Client: One arginine near the end of the target's C-terminal helix touches both chains of my antibody Fv. The target is a bacterial DUF2007 domain-containing protein, or possibly one domain of it.

Target sequence: MKKVAVVENRFEADLVRDALEREGISCVIRSYEDTAYDGIYVLQKGWGAILVSEEDEARAEEILQELRRSWRRDR

Starting Fv: VH: QVQLQQSGGGLVQPGGSMKIFCAASGFDFARAVLDWVRQSPEKGLEWVAEILTPLLRGETYYAESVKGRFTITRDDSKSRMSLQMNSLRAEDTGIYYCSGYSENNDYWGQGTTVTVSS VL: DIQLTQTPLSLPVSLGDQASISCRSSQSLLDNDGFNYLHWYLQKPGQSPKLLIYKASNRASGVPDRFSGSGSGTDFTLKISSVEAEDLGVYFCSQDLQLPTFGGGTKLEIK

The predicted pose of the binder on its target:
């Protein structure tokens, strides 16, 4: 499994998952919120990570670039 | 061979309307984010509008100077993008380029001139 | 809006010279994902623009390794290690941290 994104919260993670699934890409969301230090881990590493198979890494990264592009447009 | 072939353009009076087109071949059009960028001596390069891929439901974004007057659309079945321009003003005069971005590379059309003058 | 200021406006060179072009942003282009959303384009005479460098330092496909980009935050540089005739034209920086904007351009021309 390859980490393709660090996400800031559950909402962001769900948006990423939805986009990947529409392209037939399975992913795992790993939240750091529950694993250490009552949130200190989140401050240092972000809320969570999105992981995909090595086969899907390149396409997943492309999808993430477009998704983050759309978020930048909304600023 | 990748091509973005532009068509349309020409002379139009202030307040008029015009539609310009960009037809693509040689790459996966549905995976490209598409933009219009215009160029004039007065303002240089100016981003105009963007339309995202069908994956992101073709969301559109506009420069403040054209919002409400211009509409970007894409037809992925025809590998074609268009820009509808309404309520045209003299400051909209310039060379309009379509561009596509996919896989960390870009593709540009040859440019088409839009002249807004009495 | 993010303003980009390029210097110099015109850069006369001899073939084989090193060239250096600066782009300064009115605000930081470094996003929380760790990337600078600053890009470089070349527009050759009579042609449309074409991407050279994306995200400050990454060469686009087919761009020779004599082109390099550097910088972070507000100050960015494009370098050409040995200028060739096909490098002549106008260089633009652009940002898309927000709605895209372009610098005013730097014309690379023969002395």
């Amino acid at each position: 499994m390859k980490k393709v994104a660090v996400v800031e919260n559950r909402f962001e993670a769900d948006l990423v998952r939805d986009a990947l699934e529409r392209e037939g890409i399975s992913c795992v969301i790993r939240s750091y919120e529950d694993t250490a230090y009552d949130g200190i881990y989140v401050l240092q590493k972000g809320w969570g990570a999105i992981l995909v198979s090595e086969e899907d890494e390149a396409r997943a990264e492309e999808i993430l670039q477009e998704l983050r592009r759309s978020w930048r447009r909304d600023r | 061979q990748v091509q973005l072939q532009q068509s349309g353009g020409g002379l139009v009076q202030p307040g008029g309307s015009m539609k310009i087109f960009c037809a693509a071949s040689g790459f996966d059009f549905a995976r490209a984010v598409l933009d219009w960028v215009r160029q004039s001596p007065e303002k240089g390069l100016e981003w105009v509008a963007e339309i995202l891929t069908p994956l992101l439901r073709g969301e559109t974004y506009y420069a403040e100077s054209v919002k409400g007057r211009f509409t970007i659309t894409r037809d992925d079945s025809k590998s074609r993008m268009s820009l509808q321009m309404n309520s045209l003003r003299a400051e909209d005069t310039g060379i309009y380029y379509c561009s596509g971005y996919s896989e960390n590379n870009d593709y540009w059309g040859q440019g088409t001139t839009v002249t807004v003058s009495s | 809006d993010i303003q980009l200021t390029q210097t110099p406006l015109s850069l006369p060179v001899s073939l084989g010279d090193q060239a250096s072009i600066s782009c300064r942003s009115s605000q930081s282009l470094l996003d929380n994902d760790g990337f600078n959303y600053l890009h470089w384009y070349l527009q050759k005479p009579g042609q449309s623009p074409k991407l050279l460098i994306y995200k400050a330092s990454n060469r686009a496909s087919g761009v020779p390794d004599r082109f390099s980009g550097s910088g972070s935050g507000t100050d960015f540089t494009l370098k050409i290690s040995s200028v060739e005739a096909e490098d002549l034209g106008v260089y633009f920086c652009s940002q898309d941290l927000q709605l895209p904007t372009f610098g005013g351009g730097t014309k690379l021309e023969i002395k």

Consultant: That is R73, on a helical face rich in arginine and glutamate. Target residues go unprefixed, H: and L: mark the heavy and light chains, and numbering is sequential along each chain. All structures and binding effects here are computed and would need confirming by experiment. Each variant is compared with the parent sequence, the best design up to that point.

Client: What does H:T53K do?

Consultant: H:T53, in CDR-H2, rests against E66 and hydrogen-bonds to it through both backbone and side chain. The variant scores far below the parent sequence, and no reliable binding mode emerges. Lysine beside glutamate looks attractive, but this close fit probably needs a short hydrogen-bonding side chain.

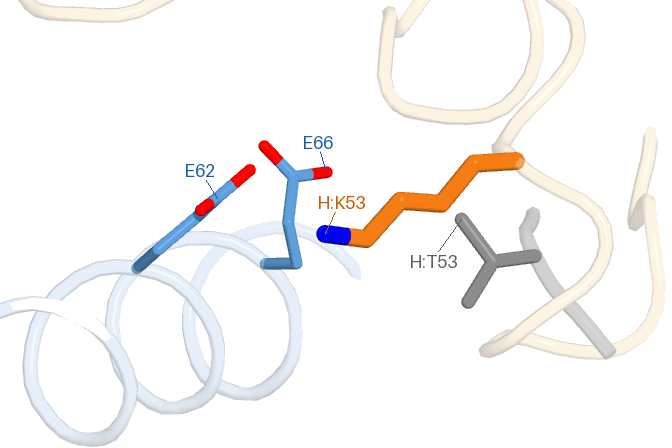
H:T53K near E62 and E66, with the old side chain gray, the new one orange and target residues blue. These views use one predicted model apiece and draw its polar contacts as dashes; some don't hold up in repeat predictions, and the text doesn't count them.

Client: And H:L56I, in the same loop?

Consultant: H:L56 lies against E66 and L67. With isoleucine, the design falls far below the parent sequence. Those contacts survive and H:L52 reaches R69, but the H:D35 salt bridge to R69 and the H:L55 backbone hydrogen bond to R22 disappear, while H:E59 nears the like-charged D74. Branching closer to the backbone may shift how the loop sits.

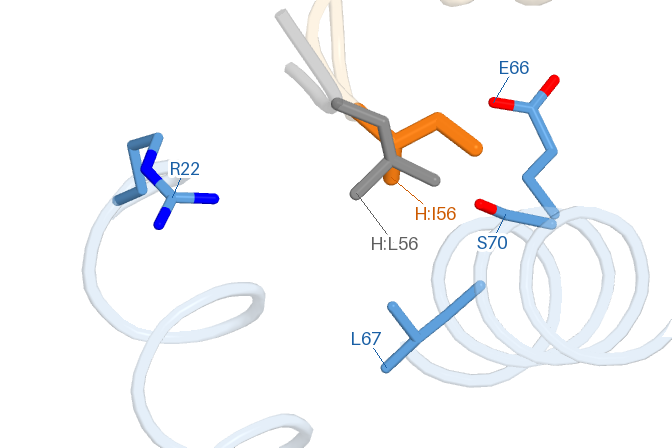
H:L56I with R22, E66, L67 and S70.

Client: How about H:V33W?

Consultant: H:V33, in CDR-H1, touches E66 and R69. Tryptophan scores about level with it. The ring keeps both contacts and adds Q65, and H:L52 meets E66, but R73 loses its salt bridge with L:D96 and its contact with L:P100. Gains and losses plausibly cancel.

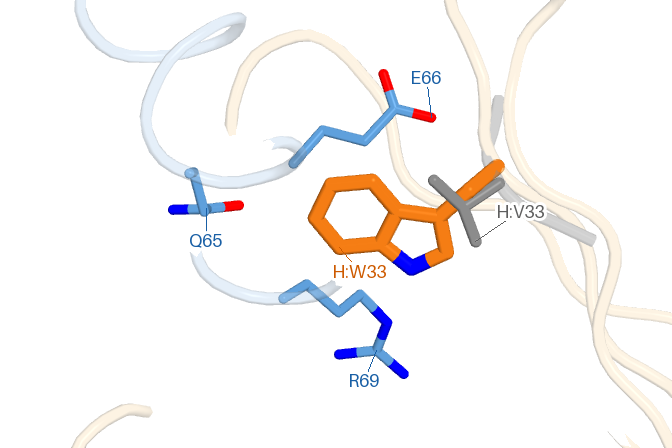
H:V33W with Q65, E66 and R69.

Client: What happens with L:L97H?

Consultant: L:L97, in CDR-L3, makes a backbone hydrogen bond to R75, just beyond the helix. This variant scores above the parent sequence and takes its place. Histidine keeps that bond and adds another to R75, while L:D96 settles against R73 and L:Q98 against R75. A polar ring probably suits this charged tail better than leucine, whose side chain cannot hydrogen-bond.

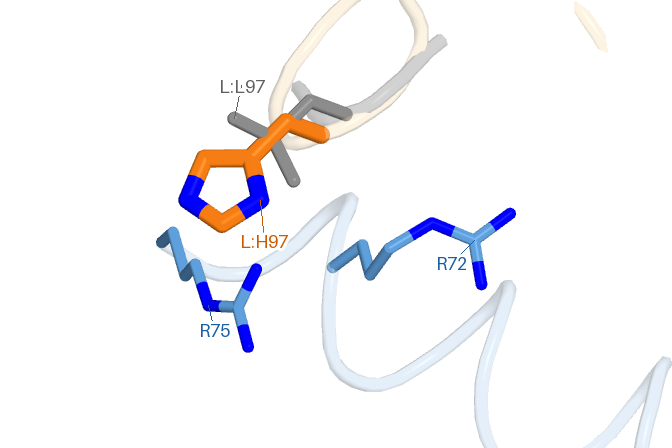
L:L97H with R72 and R75.

Client: With that histidine in place, what about H:V33Y?

Consultant: The valine being replaced is the one against E66 and R69. The result lands far below the parent sequence. Tyrosine touches the same pair and L:D96 gains a salt bridge to R69, but L:D96 no longer lies against R73, nor L:D33 against R68. Bulk alone is a poor explanation, since the larger tryptophan is tolerated, albeit in the earlier parent sequence. The contacts leave the difference unexplained.

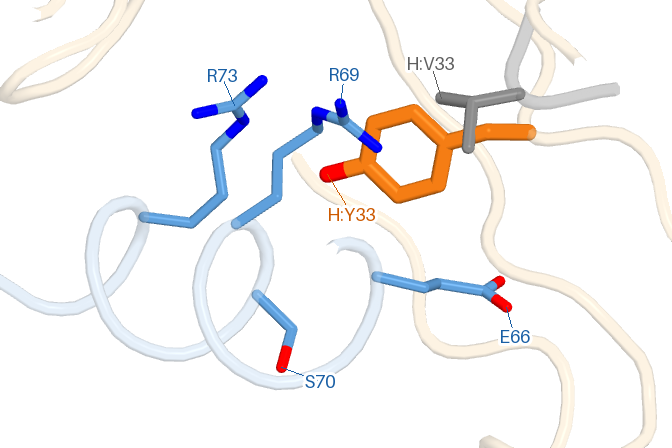
H:V33Y with E66, R69, S70 and R73.

Client: And H:L56I on this parent sequence?

Consultant: It replaces the leucine against E66 and L67, now with L:H97 present. It scores below the parent sequence, though by less than before. Isoleucine again holds the local contacts, and R69 gains H:L52 and a salt bridge from L:D96, yet H:R31 leaves R59 and H:V33 leaves E66. Both times the losses lie elsewhere, suggesting that leucine's shape helps position the heavy chain.

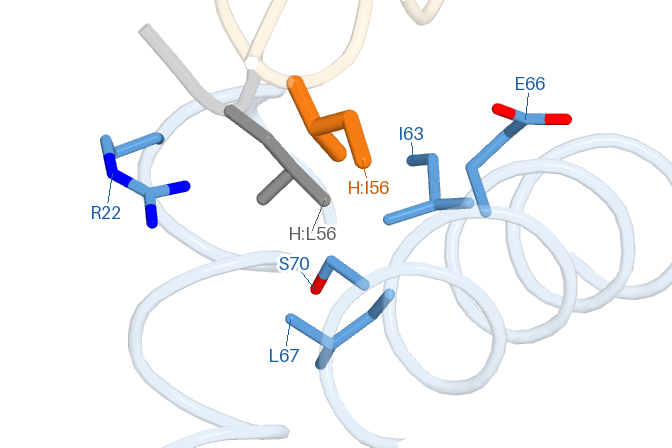
H:L56I with R22, I63, E66, L67 and S70.

Client: What comes of L:P100Q?

Consultant: L:P100 sits against R73 at the end of CDR-L3. Glutamine puts the design far below the parent sequence, with no dependable placement on the target. Proline restricts the backbone, so it probably holds the loop in the shape that receives R73.

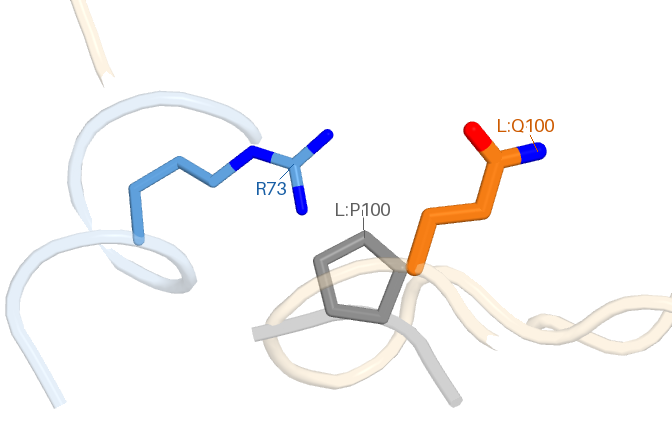
L:P100Q with R73.

Client: And L:D96Y?

Consultant: L:D96 forms salt bridges and backbone hydrogen bonds with both R72 and R73, and lies against the latter. Far below the parent sequence is where this variant ends up, and its binding mode is too uncertain to read contacts from. Tyrosine can stack on arginine, but it removes a negative charge serving two positive neighbours and adds bulk, either of which could be responsible.

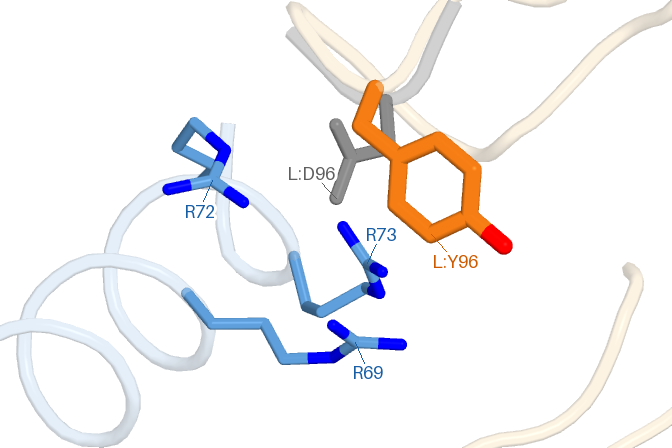
L:D96Y laid onto the earlier design's pose, with R69, R72 and R73.

Client: What about H:L52F?

Consultant: H:L52, in CDR-H2, touches only S70. Phenylalanine scores above it, and this variant becomes the parent sequence, keeping L:H97. The ring spans E66, R69, S70 and R73. Nearby, H:E59 gains a hydrogen bond to S70, and the framework residue H:Y61 meets D74 and hydrogen-bonds to it. A broad, flat side chain likely covers these successive helical turns more fully, lying along the long arginine side chains.

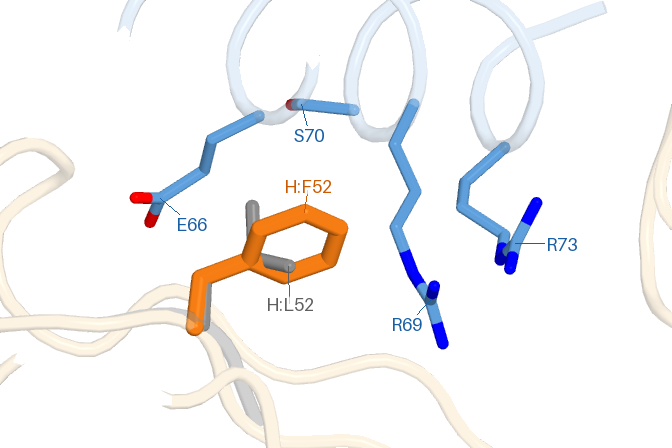
H:L52F with E66, R69, S70 and R73.

Client: How does H:T53S fare?

Consultant: The threonine has its hydrogen bonds and close contact with E66. Serine scores about even with the parent sequence, which stays as it is. Both hydrogen bonds persist, and only the snug contact goes. Taken with the lysine result, this suggests that a small hydroxyl side chain matters and the methyl group is optional.

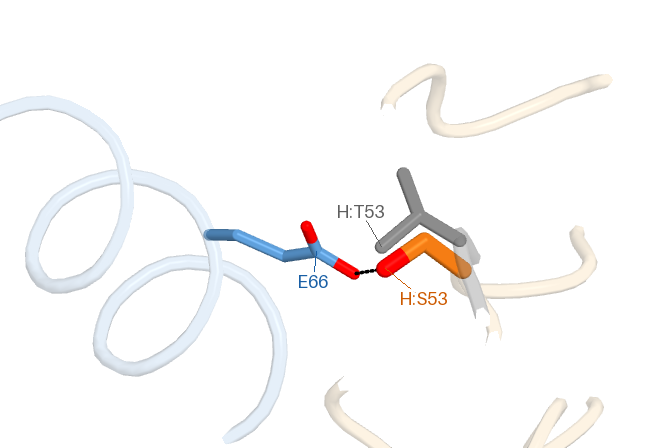
H:T53S with E66.

Client: What does reversing a charge with H:E103R do?

Consultant: H:E103, in CDR-H3, sits near E62, which is also negative. The variant scores neither clearly above nor below the parent sequence. Arginine does lie against E62 and form a salt bridge, and H:Y101 reaches R69. The new pair may be too exposed to water to add much predicted affinity.

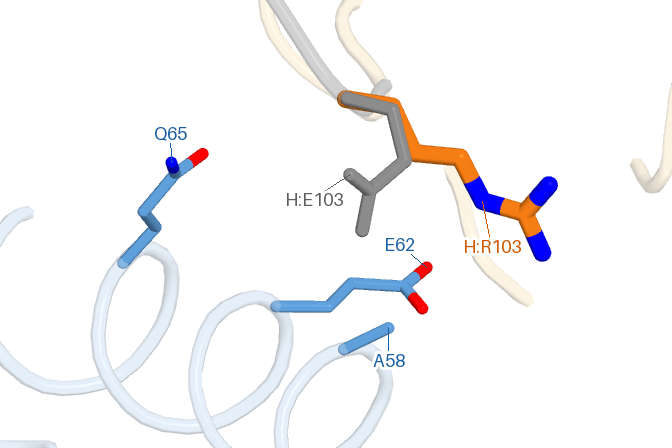
H:E103R with A58, E62 and Q65.

Client: And L:Y37H?

Consultant: L:Y37, in CDR-L1, rests on R72 and hydrogen-bonds to it. Histidine drops the design far below the parent sequence. The modelled binding position shifts, leaving the new residue only grazing K3 and V6, and L:D96 no longer lies against R73. The shorter ring probably cannot reproduce tyrosine's hold on R72.

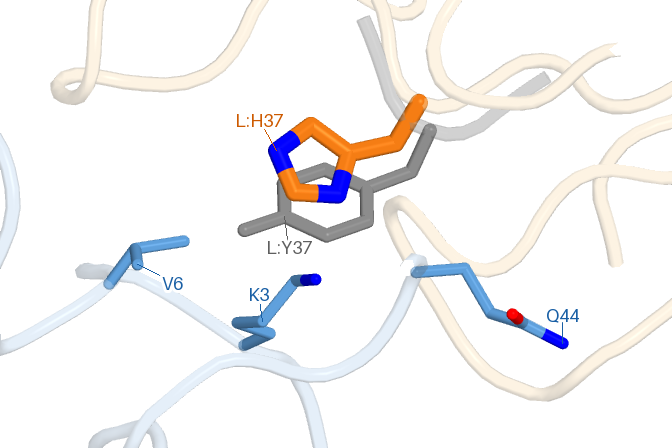
L:Y37H with K3, V6 and Q44, the old binder laid onto the new pose.

Client: What about H:P54Q?

Consultant: H:P54, in CDR-H2, has no consistent contact with the target. The two designs score much the same. Glutamine finds no steady partner either, while H:L55 gains contact with E66 and L:D33 loses R68. Unlike L:P100, this proline seems dispensable, perhaps because nothing on the target rests against it.

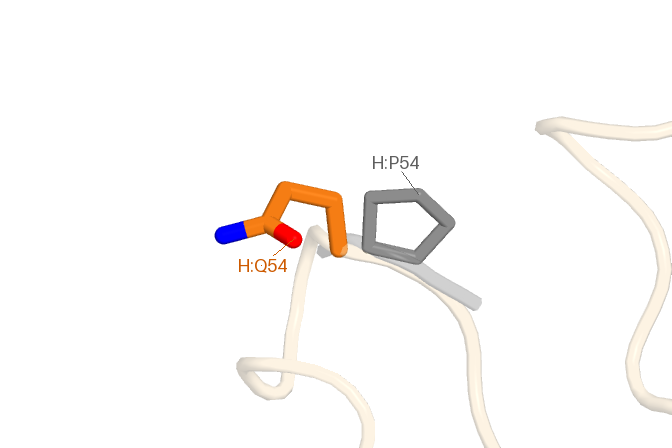
H:P54Q, with no target residue close enough to be drawn.

Client: And H:S102W?

Consultant: H:S102, in CDR-H3, hydrogen-bonds to E62 in the starting design but only brushes it in the parent sequence. The variant comes out roughly level. Tryptophan also just skims E62. H:Y101 gains a hydrogen bond to Q65 and contact with R69, H:E103 moves away from E62, and L:D33 loses R68. The large ring apparently finds little surface to cover.

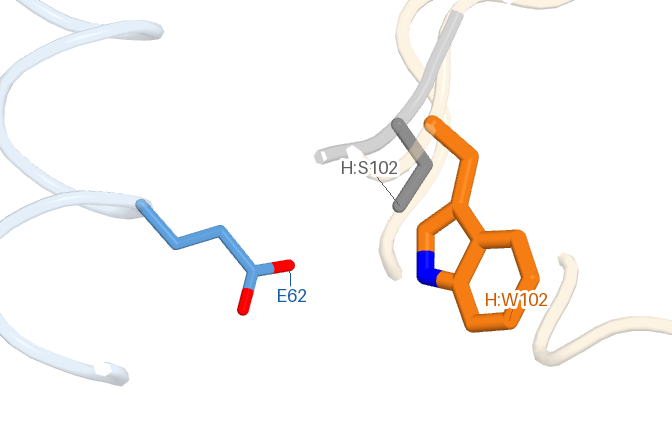
H:S102W with E62.

Client: What happens with L:Q98S?

Consultant: L:Q98, in CDR-L3, makes a backbone hydrogen bond to R73 and lies against R75. Serine scores on a par with the parent sequence. The R75 contact goes but the backbone bond stays, so the main chain probably does the useful work here.

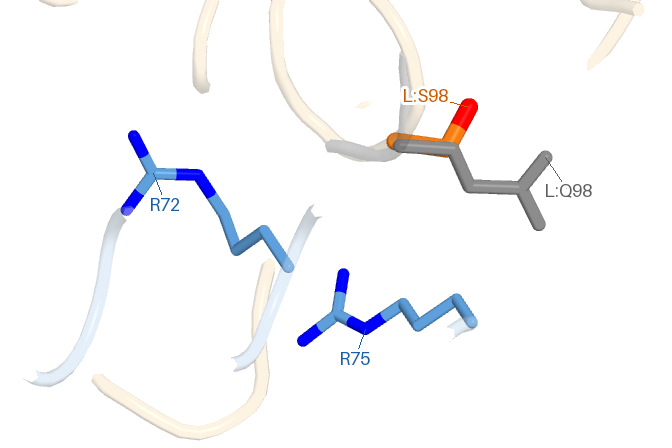
L:Q98S with R72 and R75.

Client: Which design comes out best overall?

Consultant: The one carrying H:L52F+L:L97H. It scores above the starting design, and its predicted interface is moderately confident. In this final model L:H97 no longer shows a steady contact with R75, so the hydrogen bond explanation for its benefit is tentative.

Final Fv: VH: QVQLQQSGGGLVQPGGSMKIFCAASGFDFARAVLDWVRQSPEKGLEWVAEIFTPLLRGETYYAESVKGRFTITRDDSKSRMSLQMNSLRAEDTGIYYCSGYSENNDYWGQGTTVTVSS VL: DIQLTQTPLSLPVSLGDQASISCRSSQSLLDNDGFNYLHWYLQKPGQSPKLLIYKASNRASGVPDRFSGSGSGTDFTLKISSVEAEDLGVYFCSQDHQLPTFGGGTKLEIK

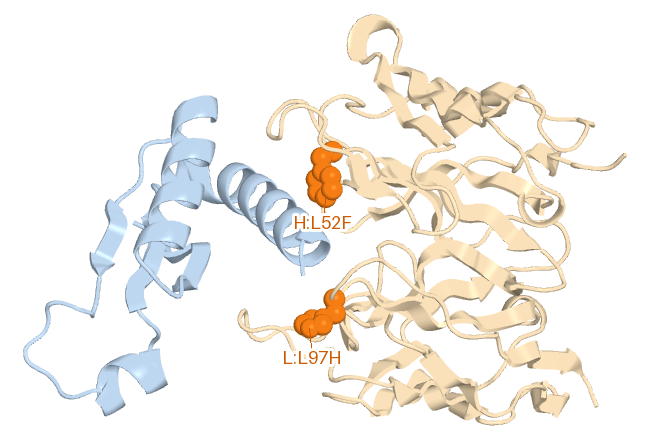
The final complex, with the target pale blue, the binder pale orange and the side chains that differ from the start as orange spheres.

Client: So what does this target want from a binder?

Consultant: The predictions favor acidic and aromatic side chains along the helix from E66 to R73. They place L:D96 against R72 and R73, supported by tyrosine at L:37 and proline at L:100. H:D35 and H:E50 pair with R69, and H:E50 also with R73, though no variant tests those two. Phenylalanine at H:52 covers the middle of the helix, E66 suits threonine or serine at H:53, and leucine at H:56 covers E66 and L67. Near the tail, histidine is favored over leucine at L:97.

H:54, L:98, H:102 and H:103 tolerate the mutations tried, without predicted gain. The predictions argue against lysine at H:53, isoleucine at H:56, tyrosine at H:33, and disturbing the light-chain residues that hold R72 and R73 through L:Y37H, L:D96Y or L:P100Q.